# Mutants of an antibody Fv designed against Synpcc7942_0464

The target was the nucleoid-associated protein Synpcc7942_0464 from Synechococcus elongatus.

Target sequence: MAGKGFGFSLGKMKELADAFKKAQQVQEGAKQVQEDLNNMEIEGQAQGGLVKVWVSGNQEPLRAEIAPEALNEGAEVLSELVAAAMKDAYQKSTAAMKEKMEALTAGLGIPGL

Starting Fv, numbered sequentially along each chain: VH: QVQLVQSGAEVKKPGSSVKVSCKASGGTRPVGLISWVRQAPGQGLEWMGWINIGLGKANYAQKFQGRVIITADESSNTAYMELNSLKSEDTAVYYCAKIRVFYEPGDVDTLLYALDIWGQGTMVTVSS VL: DIVLTQTPLSLPVSLGDQASISCRSSQSLVASSGNNYLHWYLQKPGQSPKLLIYKASNRESGVPDRFSGSGSGTDFTLKISRVEAEDLGVYFCSQTLQGVPVTFGAGTKLELK

Predicted starting complex, target first:
């Protein structure tokens, strides 16, 4: 292909610098969101707290608590309570991700991302 | 179970600096957020600042802006608090504490937390 | 800037008494979720503070059920139904509504008559 003239104007250099700065802000914001989610302890529970499960904002399992009263329900009911607590924790962790991402995009002026 | 172990007691002269360490260990994962709180003899608790270890970002109480530097070494899971230009009023026990962040729907922009695990404290005495 | 006012500053008791400690905030500590960003710590003599109650009314793991927290908005209460010797020390309330700065009350010393 025939060679093209290369020219940079002050306006074009400013546009490039602005785009780089915005990309860097998105990258830093995304890292902040990742760290915030990792540091969260999110409680899911079933039946008034008979079973509780904690996950991070990135859904990493952290711990569980089973009330002594739940042990009296038998293995089948206890298994259902554990699954319900896990589902509750999962839904809350998913909501945390959404809320953090929405806050990030609102702060950067990128609606809806 | 997470433990926070701080460096030992120090005696300092006015005008010098002190650097207190806080090593986290014993958990299923590294501690990500550490706060620093001090307590002068017979006094209450005074918050100094905190650090996000994974990001290397520190935030300071306005009273300590310019005198305190909070840093961390992510690989050793250790936080540090350095207080410069020491005065006799800086004589206190210095605590590090792990931040537990809670999440509840609707609270996304507010850092809801508590200081759930505390180090043993480091006595810093500033005397001439 | 949120101010926490604890009353009383000193609370002499006999073992077995009920104790009640107040924390009053200059601003409401309730978030849009309905959560109250008010926590209670106990510092026993010669020890570091320990988390006792978080989010106004939730007992930290290992805290005996004789401890209860209540209140919402600006007025919060910590109650001990039957004081034991291990409960002696200084109780601090703390708020984290704004994240930074963290504010502590001045403390309430629970001591034997």
């Amino acid at each position: 292909m025939a060679g093209k003239g290369f020219g940079f104007s002050l306006g074009k250099m400013k546009e490039l610098a602005d785009a780089f700065k915005k990309a860097q802000q998105v990258q830093e914001g995304a890292k902040q969101v990742q760290e915030d989610l990792n540091n969260m302890e999110i409680e899911g529970q079933a039946q008034g707290g008979l079973v509780k499960v904690w996950v991070s904002g990135n859904q990493e399992p952290l711990r569980a608590e089973i009330a002594p009263e739940a042990l009296n329900e038998g293995a089948e009911v206890l298994s259902e309570l554990v699954a319900a607590a896990m589902k509750d924790a999962y839904q809350k962790s998913t909501a945390a991700m959404k809320e953090k991402m929405e806050a990030l995009t609102a702060g950067l002026g990128i609606p809806g991302l | 179970q997470v433990q926070l172990v701080q460096s030992g007691a120090e005696v300092k002269k006015p005008g010098s600096s002190v650097k207190v360490s806080c090593k986290a260990s014993g958990g299923t994962r590294p501690v990500g957020l550490i706060s620093w709180v001090r307590q002068a003899p017979g006094q209450g608790l005074e918050w100094m600042g905190w650090i996000n270890i994974g990001l290397g970002k520190a935030n300071y109480a306005q009273k300590f802006q310019g005198r305190v530097i909070i840093t961390a070494d992510e690989s050793s899971n250790t936080a540090y608090m350095e207080l410069n230009s020491l005065k006799s009023e800086d004589t206190a026990v210095y605590y590090c504490a792990k931040i537990r962040v809670f999440y509840e729907p609707g609270d996304v922009d507010t850092l809801l937390y508590a200081l759930d695990i505390w180090g043993q404290g480091t006595m810093v005495t500033v005397s001439s | 800037d949120i101010v926490l006012t604890q009353t009383p500053l000193s609370l002499p008791v006999s073992l077995g008494d009920q104790a009640s400690i107040s924390c009053r905030s200059s601003q409401s500590l309730v978030a849009s979720s309905g959560n109250n960003y008010l926590h209670w710590y106990l510092q026993k003599p010669g020890q570091s503070p320990k988390l006792l109650i978080y989010k106004a009314s939730n007992r930290e793991s290992g805290v005996p059920d004789r401890f209860s927290g209540s209140g919402s908005g600006t007025d919060f209460t910590l109650k001990i139904s039957r004081v034991e010797a291990e409960d002696l020390g200084v109780y601090f309330c703390s708020q984290t509504l704004q994240g930074v700065p963290v504010t502590f009350g001045a403390g309430t010393k629970l001591e034997l008559k």

All structures and outcomes described here were computed, and none was tested experimentally.

## Heavy-chain R100N

Heavy-chain Arg100, in CDR-H3, lay against target Glu41 and formed a salt bridge with it, while also sitting near the like charge of target Arg63. The R100N mutant was predicted to bind more weakly than the starting design, which remained the reference. It could not be placed reliably on the target. Asparagine is short and neutral, so losing the salt bridge probably cost more than any relief of repulsion repaid.

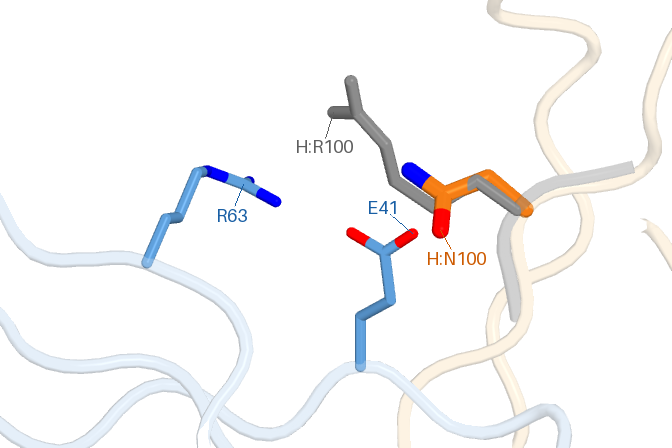
Heavy-chain R100N laid onto the reference pose near target Glu41 and Arg63, with the old side chain gray, the new one orange and target residues blue. Throughout, dashed lines are the polar contacts of just the one model drawn; only those that persist from model to model count as bonds in the text.

## Heavy-chain F102H + Y103V

Further along CDR-H3, heavy-chain Phe102 only grazed target Glu41, whereas Tyr103 rested on target Met40, Ile42, Ala95 and Ala96 and hydrogen-bonded to Glu99. The mutant was modelled as associating less readily than the reference and was discarded. Its binding mode was uncertain. Valine has neither the reach nor the hydroxyl of tyrosine, a plausible cause, although F102H may have contributed.

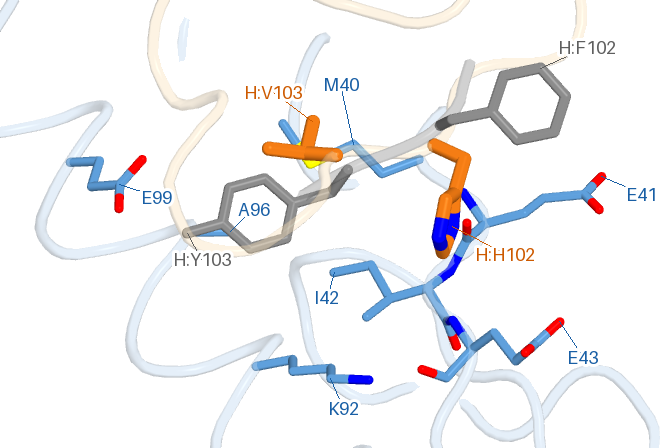
Heavy-chain F102H + Y103V laid onto the reference pose, with target residues including Met40, Glu41, Ile42 and Glu99.

## Heavy-chain L55A

Heavy-chain Leu55, in CDR-H2, leaned on Lys31 and Glu35 in a target helix. With L55A, the binder was expected to bind less avidly, and the reference was kept. No dependable complex emerged. Leucine can cover the aliphatic stems of charged side chains, and alanine was presumably too small to do so.

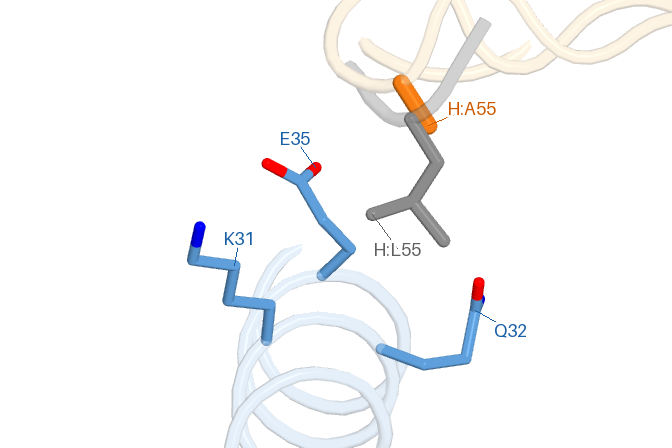
Heavy-chain L55A beside target Lys31, Gln32 and Glu35.

## Heavy-chain V101R

Heavy-chain Val101, in CDR-H3, contacted target Met40 and made a main-chain hydrogen bond with the backbone of Glu41. With V101R, the predicted grip on the target improved, and this mutant became the reference. Arg101 kept both interactions and added a salt bridge to target Asp36. Its long stem apparently replaced the valine's nonpolar contact, while the new charge pair outweighed the proximity of target Lys100.

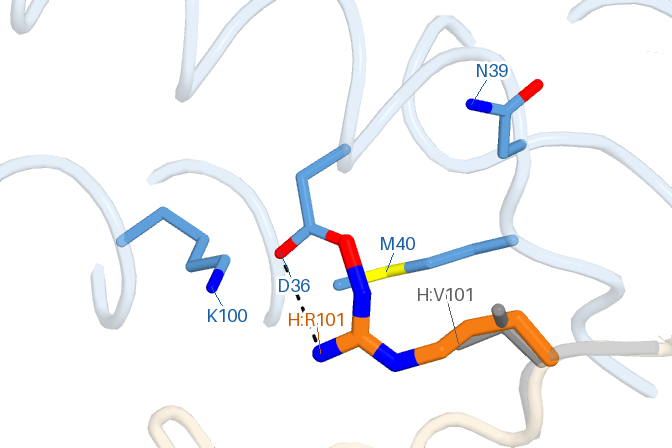
Heavy-chain V101R with target Asp36, Asn39, Met40 and Lys100.

## Heavy-chain R29Y + L33I + Y103D + P105Y

In CDR-H1, heavy-chain Arg29 hydrogen-bonded to target Asn38, formed a salt bridge with Glu60 and lay against Leu62, while heavy-chain Leu33 touched target Asn39. In CDR-H3, Tyr103 covered target Met40, Ile42 and Ala96 and hydrogen-bonded to Glu99, which heavy-chain Pro105 merely brushed.

Predicted binding was far weaker than for the reference, and the mutant was dropped. Its position on the target was unresolved. The mutations removed a salt bridge and put a carboxylate where a ring had met nonpolar surface near a glutamate. Either could have been damaging, but the four effects could not be separated.

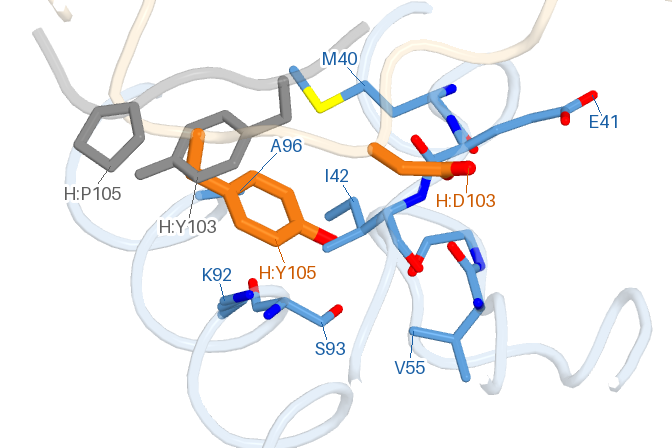
Heavy-chain Y103D and P105Y laid onto the reference pose, with target residues including Met40, Ile42, Lys92 and Ala96.

## Heavy-chain G106L + light-chain S61V

The backbone of heavy-chain Gly106, in CDR-H3, hydrogen-bonded to target Glu99, and light-chain Ser61, in CDR-L2, hydrogen-bonded to target Glu65. This mutant was computed to associate much less readily than the reference and was rejected. It had no well-defined docking position. Leucine may have disallowed a loop conformation open to glycine, and valine lacks the serine hydroxyl, but neither mutation was tested alone.

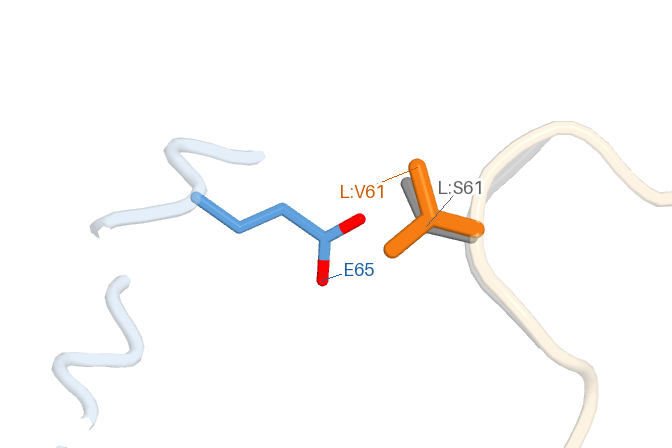
Light-chain S61V laid onto the reference pose beside target Glu65.

## Light-chain S32P

Light-chain Ser32, in CDR-L1, had no persistent contact with the target. With S32P, the binder was expected to bind much as before, so the reference stood. Pro32 also stayed clear of the target. Elsewhere, light-chain Tyr54 gained a hydrogen bond to target Glu43 and heavy-chain Leu55 lost contact with target Lys31, with no evident net effect.

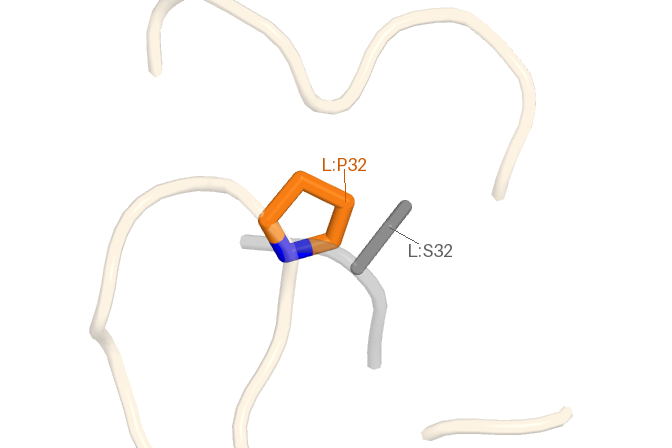
Light-chain S32P, with no target residue close enough to be drawn.

## Heavy-chain D107S + L111M

Neither heavy-chain Asp107 nor Leu111, both in CDR-H3, touched the target consistently. With D107S + L111M, the modelled grip was better, and both mutations were carried into a new reference. Ser107 just reached target Glu99, Met111 made no steady contact, and heavy-chain Val108 lost its backbone hydrogen bond to target Lys100. These contacts did not explain the gain, although removing a negative charge near target Glu99 may have helped.

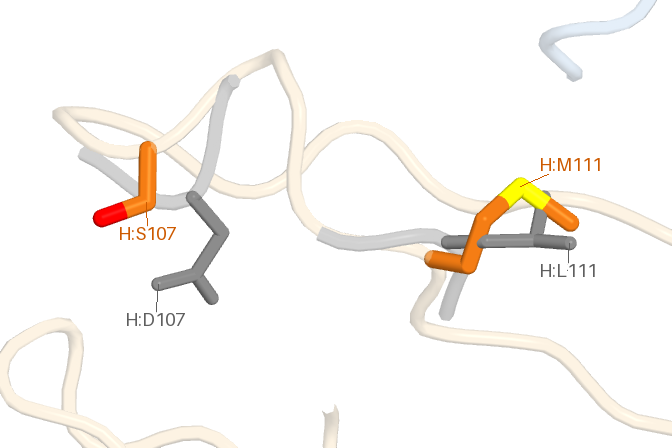
Heavy-chain D107S + L111M, with no target residue close enough to be drawn.

## Heavy-chain Y103I + V108H

Heavy-chain Tyr103 now lay on target Ile42, Ala95 and Ala96 and hydrogen-bonded to Glu99, while heavy-chain Val108 rested against target Glu99 and Lys100. The mutant was predicted to bind far more weakly than the reference and was set aside. No trustworthy complex was obtained. Isoleucine is hydrophobic but offers neither a flat ring nor a hydroxyl, which may have mattered, as may the bulkier, polar histidine at 108.

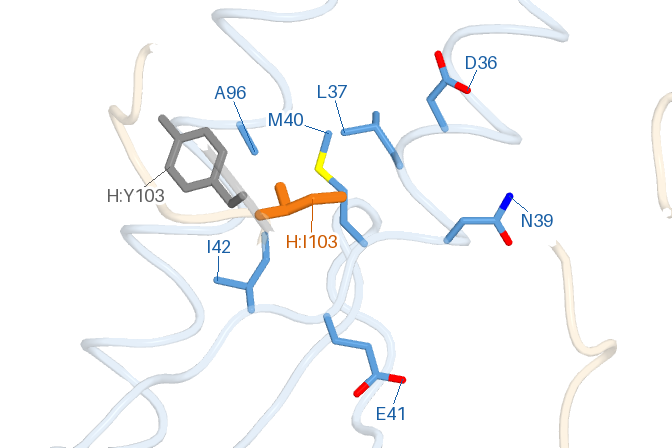
Heavy-chain Y103I laid onto the reference pose, with target residues including Met40, Ile42 and Ala96.

## Heavy-chain F102L + V108P + T110G + light-chain V102I

Heavy-chain Phe102 grazed target Glu41, and heavy-chain Val108 contacted target Glu99 and Lys100. Heavy-chain Thr110 and light-chain Val102, the latter in CDR-L3, made no lasting target contacts. The mutant was modelled as associating more readily than the reference and replaced it, bringing all four mutations forward.

The new residues contributed little directly: Leu102 skimmed target Met40 and Glu41, Gly110 skimmed Met40, and Pro108 and light-chain Ile102 had no steady partners. Target Glu35, however, gained a hydrogen bond and close contact with heavy-chain Asn52 and a salt bridge with heavy-chain Arg101. Three heavy-chain interactions disappeared: Leu33 with target Asn39, the Lys98 salt bridge with Glu41, and Arg101 with Met40. Proline and glycine may have reshaped CDR-H3 and shifted the binder toward Glu35, but no single mutation could be credited.

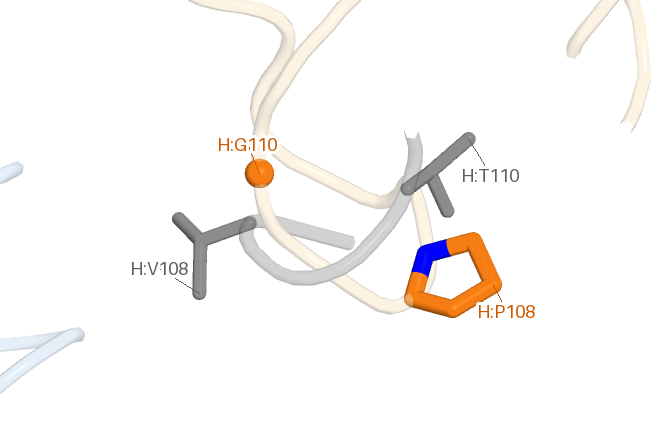
Heavy-chain V108P and T110G, with the previous binder laid onto the new pose and no target residue close enough to be drawn.

## Heavy-chain A114V + light-chain N58S

Heavy-chain Ala114, in CDR-H3, and light-chain Asn58, in CDR-L2, both lacked stable target contacts. With these mutations, predicted avidity for the target was essentially unchanged, and neither was retained. The replacements likewise engaged nothing, which probably explained their neutrality.

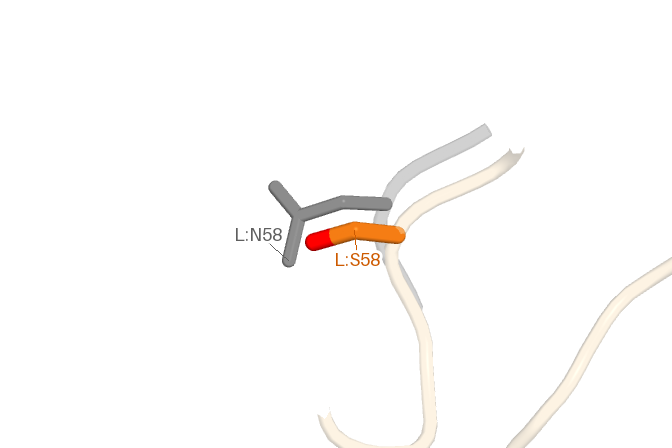
Light-chain N58S, with no target residue close enough to be drawn.

## Heavy-chain Y103W + D109S + M111F + light-chain N36S

In the reference, heavy-chain Tyr103 contacted target Met40, Ile42, Lys92 and Ala96, paired its backbone with that of Glu41 and hydrogen-bonded to Glu99. The backbone of heavy-chain Asp109 bonded to target Lys100, and heavy-chain Met111 now lay on target Asp36 and Met40. Light-chain Asn36, in CDR-L1, had no regular partner on the target. The mutant's computed grip was worse, and the reference was kept.

Trp103 preserved the backbone pairing and most of the packing but lost Lys92 and touched Glu99 without a hydrogen bond. Ser109 disengaged, Phe111 reached only Met40, and light-chain Ser36 remained uninvolved. Target Glu35 lost its interactions with heavy-chain Asn52 and Arg101 and was instead near the like charge of heavy-chain Glu74. Heavy-chain Leu33 regained target Asn39, and Arg101 bonded to the backbone of target Asp36, but these gains apparently did not offset the lost polar contacts.

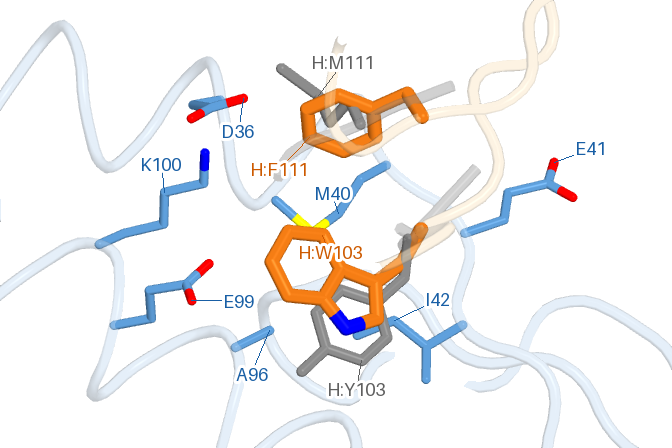
Heavy-chain Y103W and M111F, with target residues including Asp36, Met40, Ile42 and Glu99.

## Heavy-chain L112M + light-chain G99N

Heavy-chain Leu112, in CDR-H3, and light-chain Gly99, in CDR-L3, made no sustained contact with the target. Predicted binding was on par with the reference, which was unchanged. Neither new side chain engaged the target. Heavy-chain Leu55 lost contact with target Lys31 and heavy-chain Arg101 lost a hydrogen bond to target Asn39, suggesting that these particular contacts were dispensable.

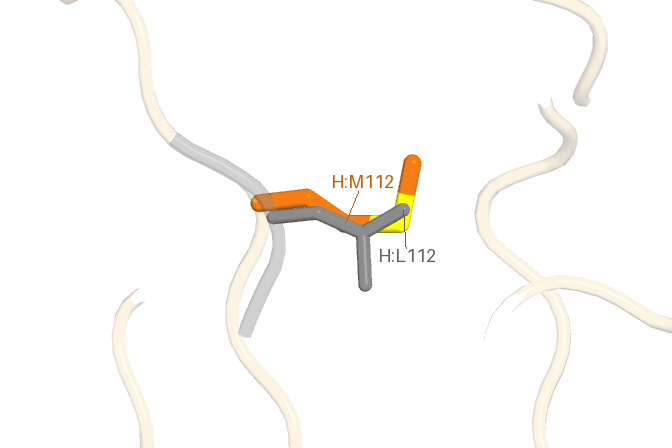
Heavy-chain L112M from the double mutant, with no target residue close enough to be drawn.

## Heavy-chain L112M

The same mutation of heavy-chain Leu112, which had no steady target partner, was made alone. This mutant was expected to associate about as readily as the reference and was not adopted. Met112 again stayed off the target, and the bond from heavy-chain Arg101 to target Asn39 was again absent. The comparison implied that light-chain G99N had also been roughly neutral.

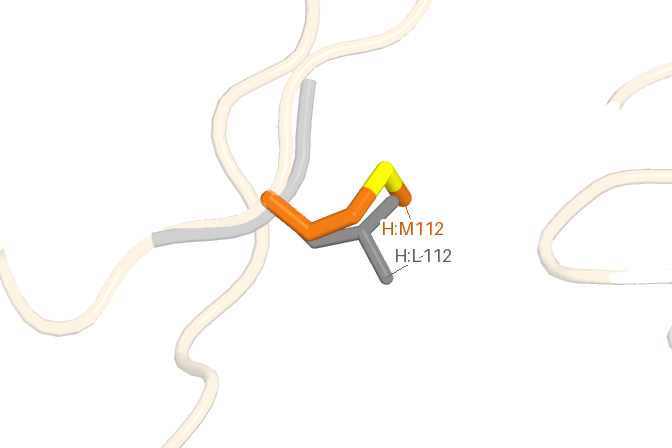
Heavy-chain L112M alone, with no target residue close enough to be drawn.

## Heavy-chain V31Y + R101N + L102H + Y103K

Heavy-chain Val31, in CDR-H1, lightly touched target Asn39, and heavy-chain Leu102 did the same with target Met40 and Glu41. Heavy-chain Arg101 formed salt bridges with target Glu35 and Asp36 and hydrogen-bonded to Asn39. Heavy-chain Tyr103 spanned target Met40, Ile42, Lys92 and Ala96 and bonded to Glu99. Both Arg101 and Tyr103 paired with the Glu41 backbone.

With these mutations, the binder was predicted to bind far less avidly, and the reference stood. No convincing pose was found. Asparagine could not maintain the salt bridges, and lysine brought a charge to a largely nonpolar patch near target Lys92. Both were plausible causes, though neither was isolated.

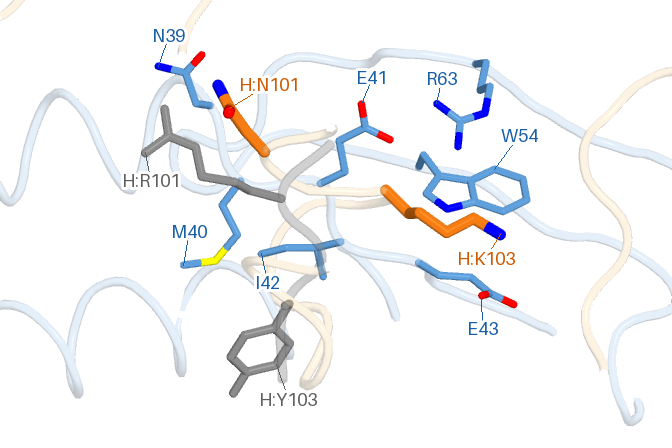
Heavy-chain R101N and Y103K laid onto the reference pose, with target residues including Asn39, Met40, Glu41 and Ile42.

## Final design and what the target favored

The best design carried heavy-chain V101R + F102L + D107S + V108P + T110G + L111M and light-chain V102I. It was predicted to bind far better than the starting Fv, through a confidently modelled interface.

Final sequence: VH: QVQLVQSGAEVKKPGSSVKVSCKASGGTRPVGLISWVRQAPGQGLEWMGWINIGLGKANYAQKFQGRVIITADESSNTAYMELNSLKSEDTAVYYCAKIRRLYEPGSPDGMLYALDIWGQGTMVTVSS VL: DIVLTQTPLSLPVSLGDQASISCRSSQSLVASSGNNYLHWYLQKPGQSPKLLIYKASNRESGVPDRFSGSGSGTDFTLKISRVEAEDLGVYFCSQTLQGVPITFGAGTKLELK

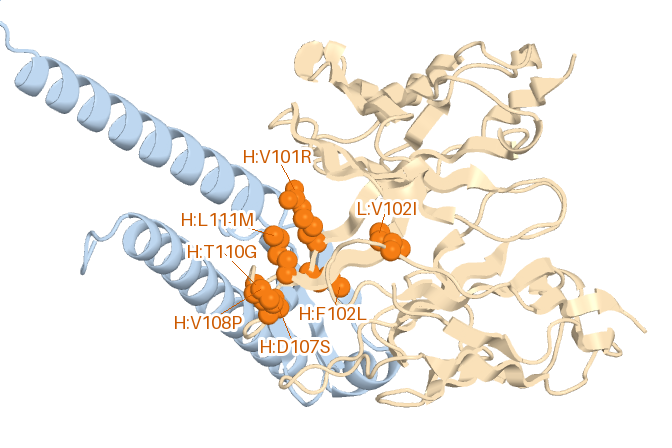
The final complex, with the target pale blue, the binder pale orange and side chains that differ from the start as orange spheres.

The predictions favored a heavy-chain interface that met the target's acidic residues with long, positive side chains: Arg101 for Glu35 and Asp36, Arg100 for Glu41, and Arg29 for Glu60. Single mutants supported arginine at 100 and 101, whereas Arg29 was changed only in combination. Backbone hydrogen bonds from heavy-chain 101 and 103 to target Glu41 accompanied these charge pairs.

At heavy-chain 103, the models favored tyrosine, whose ring covered target Met40, Ile42, Lys92 and Ala96 and whose hydroxyl could bond to Glu99. Every replacement fared worse, although always alongside other mutations, and only the tryptophan mutant kept a defined pose. Heavy-chain 55 needed more nonpolar bulk than alanine against target Lys31, Gln32 and Glu35. Further support came from heavy-chain Asn52 at target Glu35, Met111 at Asp36 and Met40, and the Asp109 backbone at Lys100.

The predictions argued against shortening the arginines or Leu55, placing aliphatic or charged residues at heavy-chain 103, and combining heavy-chain G106L with light-chain S61V. Mutations away from the interface were mostly neutral, but the sets that helped included CDR-H3 positions with little direct contact, where loop shape and charge may have mattered.